The starting design was a 78-residue minibinder that laid two helices against 6,7-dimethyl-8-ribityllumazine synthase from Alphaproteobacteria, an enzyme of riboflavin biosynthesis.

Target sequence: MDSSLKSVLIVEAKFYPEISIDLADGAISVLDAKGFSFERVEVPGIFEIPQATKMFWESGSFCGSISLGCVIRGETDHYDHICREVSRKLMDLALEFRMPYGFGLITCENMEQARVRADKKQKDVGGRAAKACTTMISLKSRSY

Starting binder sequence: RTPEERREIARFLIAMLRNNINAVKEAEAEGGDGPEERAFSAESHAFLRLLASTFEKYVLASQDPDLIRRFREVAGLI

Predicted structure:
Amino acid sequence: MDSSLKSVLIVEAKFYPEISIDLADGAISVLDAKGFSFERVEVPGIFEIPQATKMFWESGSFCGSISLGCVIRGETDHYDHICREVSRKLMDLALEFRMPYGFGLITCENMEQARVRADKKQKDVGGRAAKACTTMISLKSRSY
Amino acid sequence: RTPEERREIARFLIAMLRNNINAVKEAEAEGGDGPEERAFSAESHAFLRLLASTFEKYVLASQDPDLIRRFREVAGLI
């Protein structure tokens, strides 16, 4: 009987549902292929990702975390500032908890770019985030 | 934090930066040479520079010359 403790936290901003589905599909495909289980947490937008990540990381038994989301320039006031601040906050959380972490936030100019970047057959940003996460899980387990 | 903990943090961050650099380079090798590919590459490198600038102070706090040198070598790959 498998008693795996290899569970990855996925926090998904669902503001663009079509994009969120593709990001998650890519990430889950990688996790499944590598034998990781996962738990998914949905949040309305990227601003909620850092708080949700902290809350669920502290209350659960996860070996890594992946953040998924999309921000399109023409639809977000102060786009550059907001993207930088959310990214910095997520990196600070990764430092604070020594959390193996995959960064899967698409920042782009329009929906067509978002589709290309989310598609697992194209740029596969979700799958790349999962690969980054699982690589850091492996490296952390070997640093002793 | 003890000196040993600071060195462990620095090693973790150097590995994280290298991992992200490798992921970007892999994506660039798989992509073509059109306007979207160049835009994605430019945004990816801006992200790598943000990571490096965020991590630098923690690597310096280790006060370990070998880790600081390794960090700078890795950041130079961006």

On the binder's first helix, Phe12, Leu13 and Met16 covered a largely hydrophobic target surface that included Leu95, Met99, Tyr101 and Met136. On the second, Phe47, Leu51, Phe55 and Tyr58 lay along the target's Phe103, Met91 and Leu95. The binder's Glu30, Glu36, Phe40 and Glu43 faced a basic patch formed by target Arg117, Lys123 and Arg128.

Every structure and outcome here reflects a computational model's view of the interface, and none was measured. Each candidate was made from, and compared with, the best design so far, called the reference.

Introduced into the starting design, A15I/E36P/E37F/E43G produced a predicted loss in binding. The model could not place this candidate reliably. The mutations removed both glutamates that had paired with target Arg117 and put proline and glycine, both poor helix formers, into the second helix. Either change could have hurt, but no single mutation could be blamed.

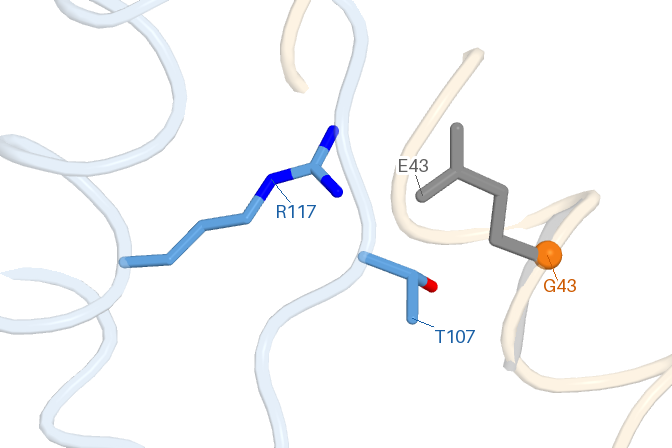
E43G overlaid on the reference pose near target Thr107 and Arg117, with the old side chain in gray, the new in orange and target residues in blue. Throughout, dashed lines are the polar contacts of just the one model drawn; the discussion ignores those that don't recur across predictions.

According to the model, F55R likely diminished binding. Phe55, on the second helix, had rested against target Met91, and with arginine there the binder's position became uncertain. A charged group was probably a poor substitute for an aromatic ring beside methionine.

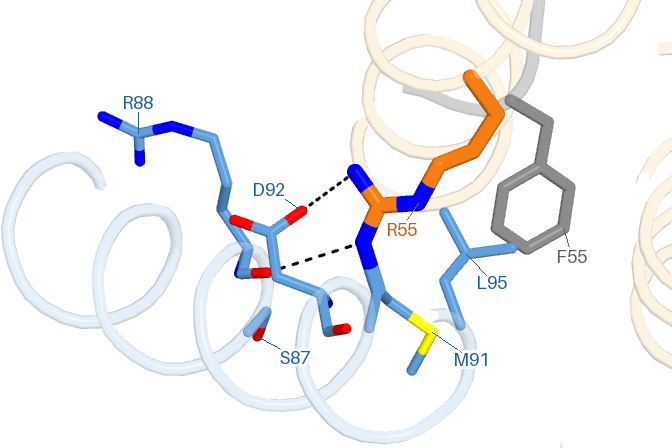
F55R with target Arg88, Met91, Asp92 and Leu95.

Set against the reference, the E37D candidate was predicted to bind far more tightly. Glu37, on the second helix, had only grazed target Lys123, whereas aspartate formed a salt bridge with it. The binder's Phe47 and Leu50 also gained contact with target Met91, suggesting that the shorter acid let the whole helix seat better. This candidate became the reference.

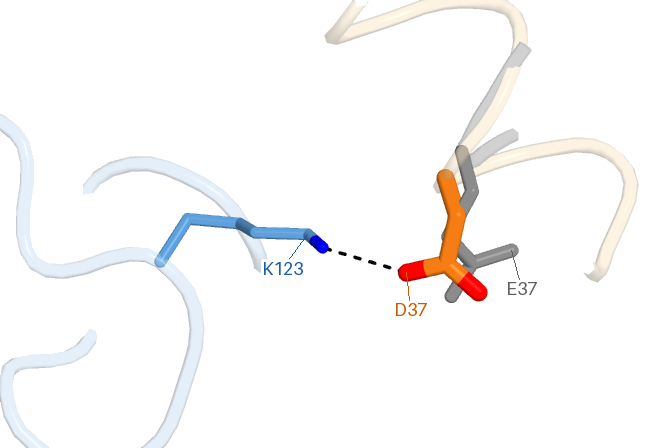
E37D beside target Lys123.

After L51K, the binder was expected to hold the target more loosely. Lysine still lay against target Met91, as leucine had, but neighboring contacts shifted. The binder's Phe47 left Met91 and met target Thr107, while Phe55 gained contact with Met91 and Tyr58 hydrogen-bonded to target Asp92. These gains apparently did not repay the cost of placing a charge in a hydrophobic cluster, and leucine was kept.

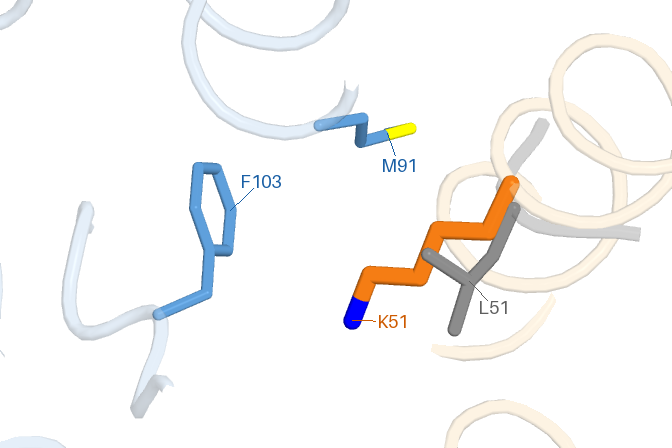
L51K with target Met91 and Phe103.

The computed affinity of the I9M/F12Y/E26I/E43R candidate decreased sharply. No dependable pose emerged, so any explanation rested on the old contacts. The binder lost the Glu26 that had paired with target Lys131, acquired a hydroxyl on the ring lying against target Arg98 and Met136, and carried a positive charge at position 43, near target Arg117. Their separate effects could not be resolved.

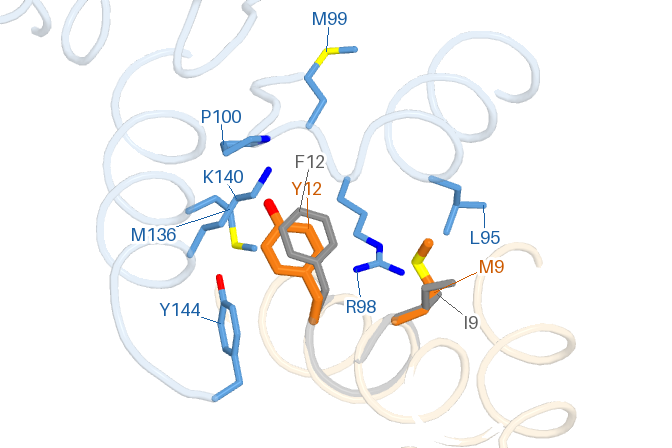
F12Y and I9M overlaid on the reference pose near target Leu95, Arg98, Met99 and Met136.

With E43D, predicted affinity rose above that of the reference. Glu43, on the second helix, had sat close to the like charge of target Glu109, while aspartate paired with target Arg117 instead. Shortening the side chain plausibly relieved a repulsion. The mutation was carried forward.

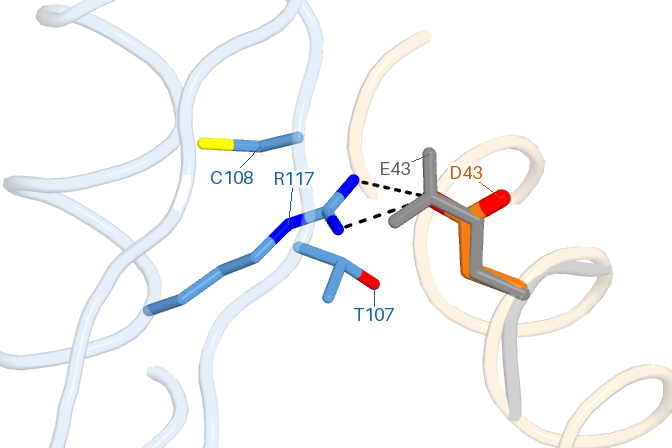
E43D with target Thr107, Cys108 and Arg117.

Introduced together, I9W/D37H/F40E/Y58V produced a large loss in predicted binding, and the model found no convincing arrangement for the complex. In the reference, the binder's Ile9 and Tyr58 had touched target Leu95, Asp37 had paired with target Lys123, and Phe40 had covered the basic patch. Hydrophobic and charged contacts were thus altered at once, leaving the cause open.

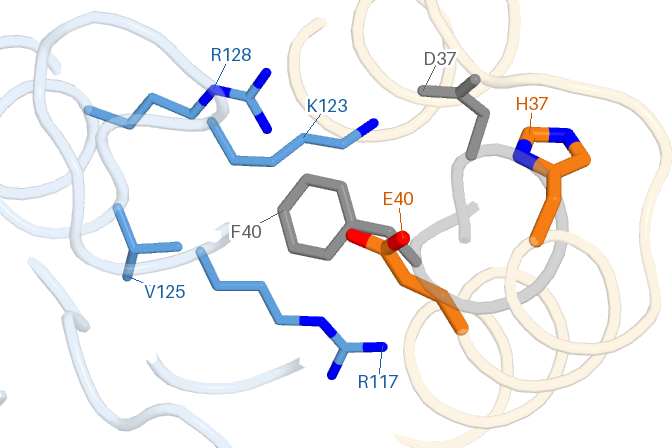
F40E and D37H with target Arg117, Lys123, Val125 and Arg128.

The model indicated that A15R likely weakened binding. Ala15, on the first helix, had made only glancing contact with target Met136 and Leu139, and arginine did little more, brushing Ser143 as well. The contacts offered little explanation, though an unpaired charge beside nonpolar residues may have been unfavorable.

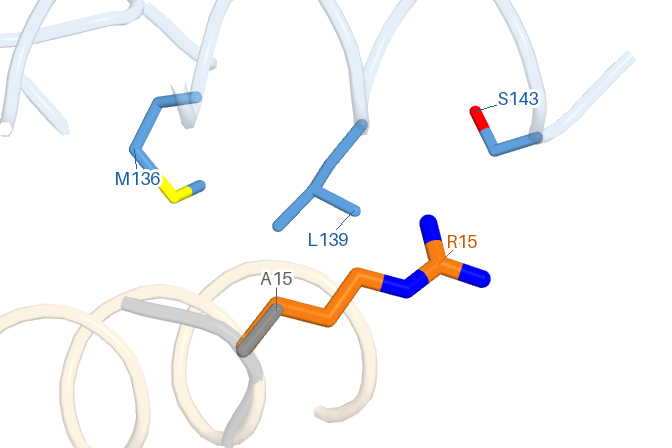
A15R near target Met136, Leu139 and Ser143.

Compared with the reference, the candidate carrying F40E alone was predicted to bind far more weakly. The phenyl ring had lain against target Arg117, Lys123 and Val125. Glutamate kept contact with the first two and formed salt bridges with target Lys123 and Arg128, but it lost Val125, and the binder's Leu50 came away from target Met91. Arginine and lysine have long hydrocarbon stems, and covering these along with the valine seemed to matter more here than matching their charge.

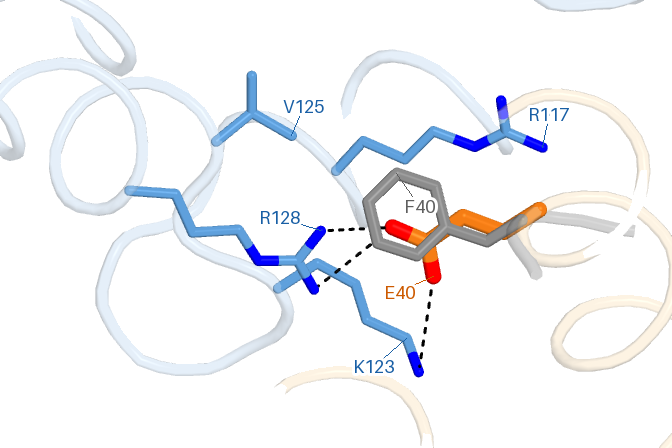
F40E among target Arg117, Lys123, Val125 and Arg128.

After L51M, the modelled binder held the target more tightly. Methionine preserved leucine's contact with target Met91 and also reached Phe103, while on the other helix the binder's Ala15 met target Tyr144. Like the lysine tried earlier, methionine is long and flexible, but it is uncharged, which probably suited this hydrophobic site. The candidate became the reference.

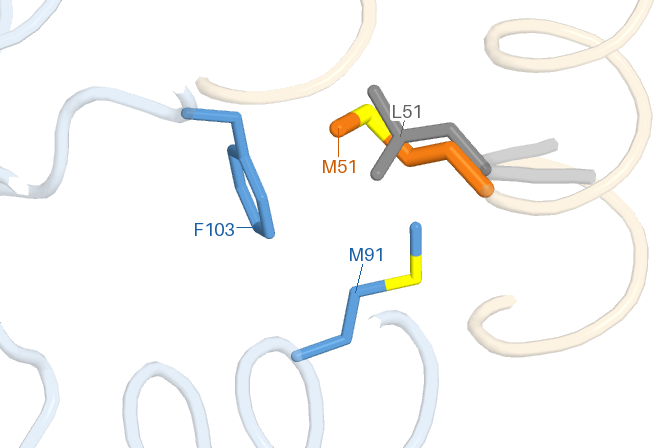
L51M with target Met91 and Phe103.

The predicted affinity of the E30D candidate was maintained. Either acid, at the end of the first helix, formed a salt bridge with target Arg128, so this pairing appeared tolerant of side-chain length. The contact between binder Ala15 and target Tyr144 lapsed without evident cost. The reference stayed as it was.

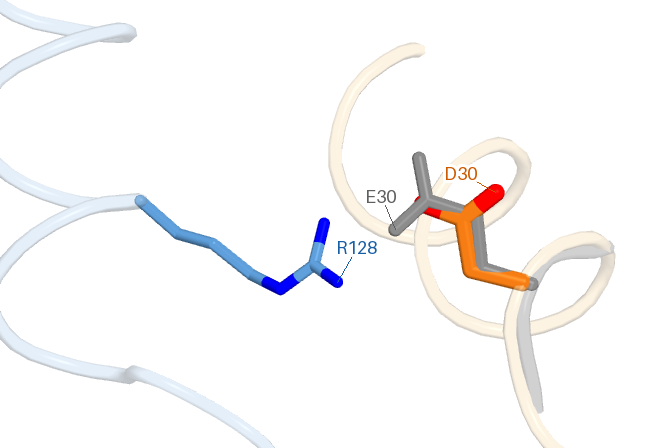
E30D beside target Arg128.

With F12I, computed affinity sank far below that of the reference. Phe12 had pressed against target Arg98, Met99 and Met136, whereas isoleucine only skimmed Arg98 and Met136. Further along the first helix, Ala15 and Met16 lost their respective contacts with target Tyr144 and Ala94. Hydrophobicity alone seemed insufficient here without the reach and breadth of a ring.

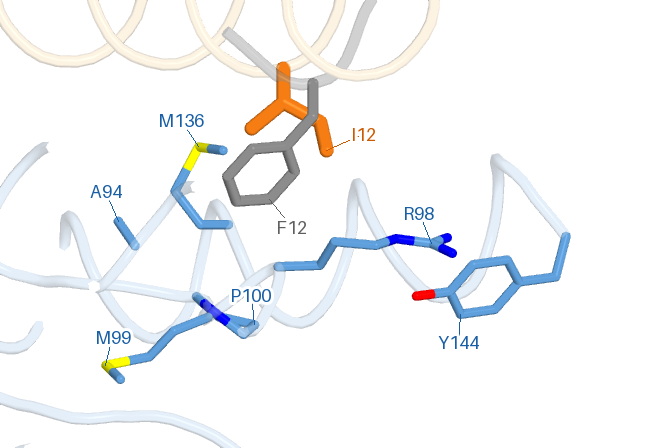
F12I with target Ala94, Arg98, Met99, Met136 and Tyr144.

Placed in the reference, E36L produced no net change in predicted binding. Glu36, early in the second helix, had hydrogen-bonded to target Gln113, touched Val116 and paired with Arg117. Leucine instead leaned on target Glu112 and Gln113, and binder Ala15 again parted from target Tyr144. The new packing may have offset the lost polar interactions. Glutamate was retained.

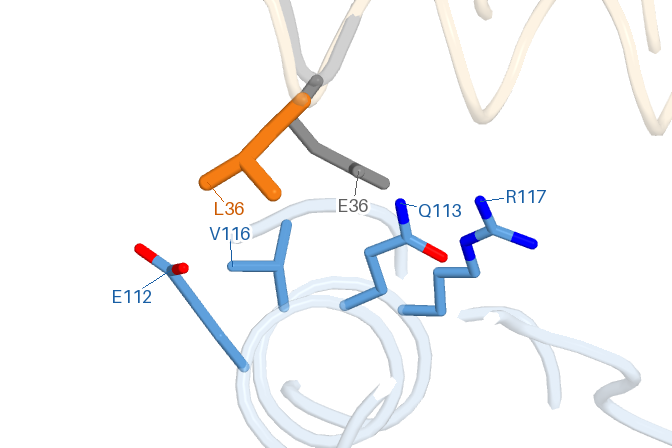
E36L with target Glu112, Gln113, Val116 and Arg117.

By the model's account, E8Q/R11M/F12W/A23I likely enhanced binding. All four mutations lay in the first helix. Trp12 kept the phenylalanine's partners and extended to target Pro100, Lys140 and Tyr144, while Ile23 settled against target Arg128 and Ala132, where alanine had scarcely reached. Gln8 gave up a salt bridge to target Arg98, Met11 touched target Tyr144 as arginine had, and binder Met16 lost target Met136. Added nonpolar contact plausibly outweighed the losses, although the credit belonged to the set, which was carried forward whole.

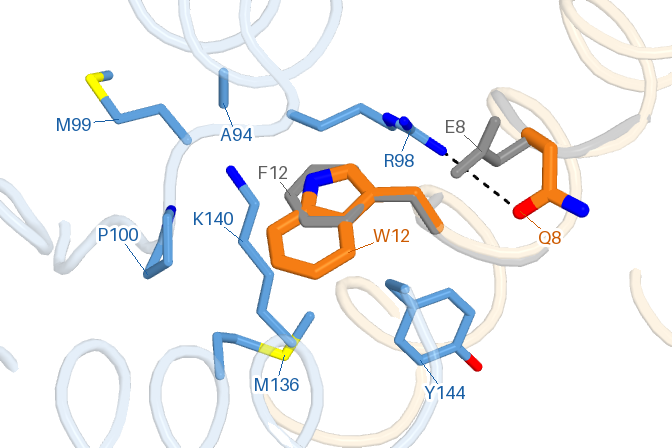
F12W and E8Q with target Arg98, Met99, Pro100, Met136, Lys140 and Tyr144.

Against this new reference, the L13A candidate was predicted to bind more tightly. Alanine still touched target Leu95, as leucine had, and the changes appeared nearby. The binder's Gln8 and Ile9 closed onto target Arg98, and Trp12 formed a hydrogen bond to the backbone of target Ala94. A smaller side chain may have let the first helix approach more closely. The mutation was kept.

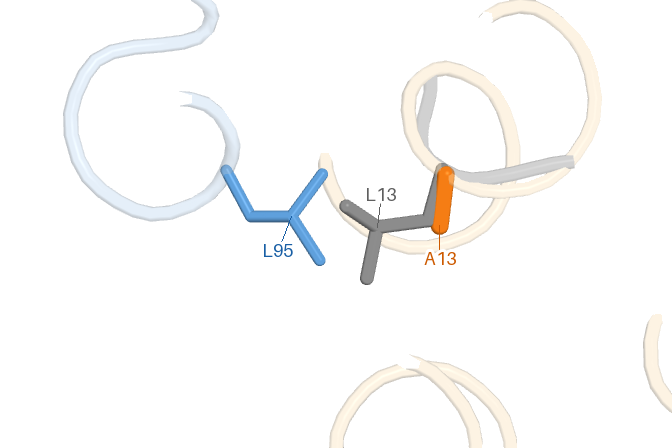
L13A beside target Leu95.

After Q8E/W12F/G31A/A39S, the binder was expected to hold the target about as tightly as the reference did. Glu8 restored the salt bridge to target Arg98, Ser39 hydrogen-bonded to target Gln113 and Arg117, and loop position 31 remained marginal. In exchange, Phe12 lacked tryptophan's contacts with target Ala94 and Lys140, and the binder's Ala27 and Glu30 disengaged from target Arg128. Gains and losses apparently cancelled, and the set was not adopted.

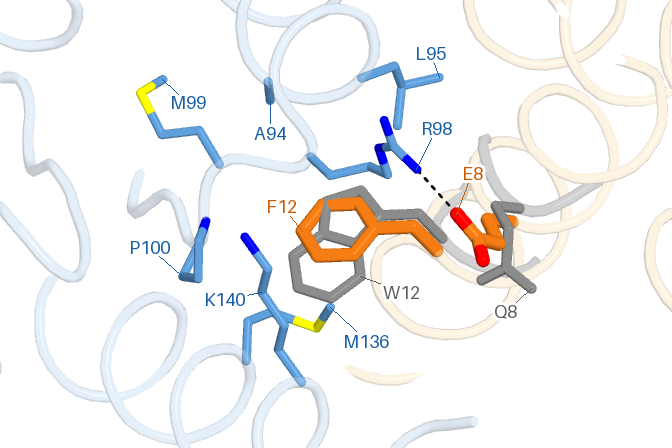
W12F and Q8E with target Ala94, Arg98, Pro100, Met136 and Lys140.

With D43L, predicted affinity stayed level with the reference. Leucine made only slight contact with target Thr107 and Arg117, giving up aspartate's salt bridge to the latter. Binder Glu30 also lost its salt bridge to target Arg128, and Glu36 its hydrogen bond to target Gln113. This tolerance suggested that E43D had helped more by escaping target Glu109 than by pairing with Arg117. Aspartate remained.

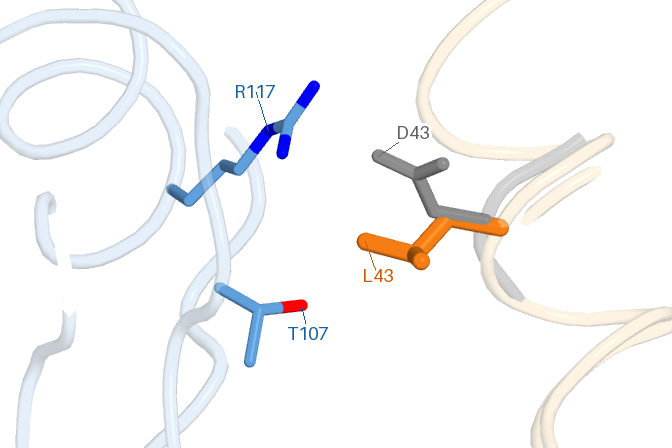
D43L near target Thr107 and Arg117.

The best design overall was the L13A candidate, which carried E8Q/R11M/F12W/L13A/A23I/E37D/E43D/L51M relative to the start and was predicted, with a confidently modelled interface, to bind far better.

Final binder sequence: RTPEERRQIAMWAIAMLRNNINIVKEAEAEGGDGPEDRAFSADSHAFLRLMASTFEKYVLASQDPDLIRRFREVAGLI

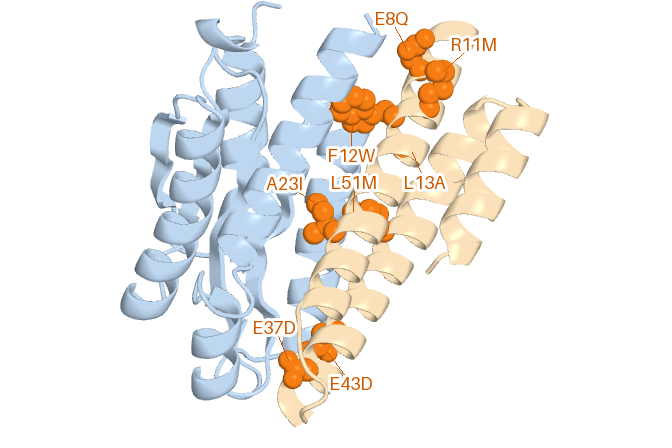
The whole final complex, with the target in pale blue, the binder in pale orange and side chains that differ from the start as orange spheres.

The predictions favored a binder with an aromatic anchor on each helix: tryptophan or phenylalanine at position 12, against target Arg98, Met99 and Met136, and phenylalanine at 40, across target Arg117, Lys123 and Val125. They also favored a small residue at 13, aspartate at 37 to meet target Lys123, and a nonpolar face of Phe47, Leu50, Met51 and Phe55 around target Met91. Binder position 43 did better with aspartate than with glutamate and also accepted leucine, while 30 took either acid and 36 took glutamate or leucine. The changes to avoid, by the same predictions, were positive charges at binder positions 15, 51 and 55, and the loss of either aromatic anchor, even in exchange for new salt bridges.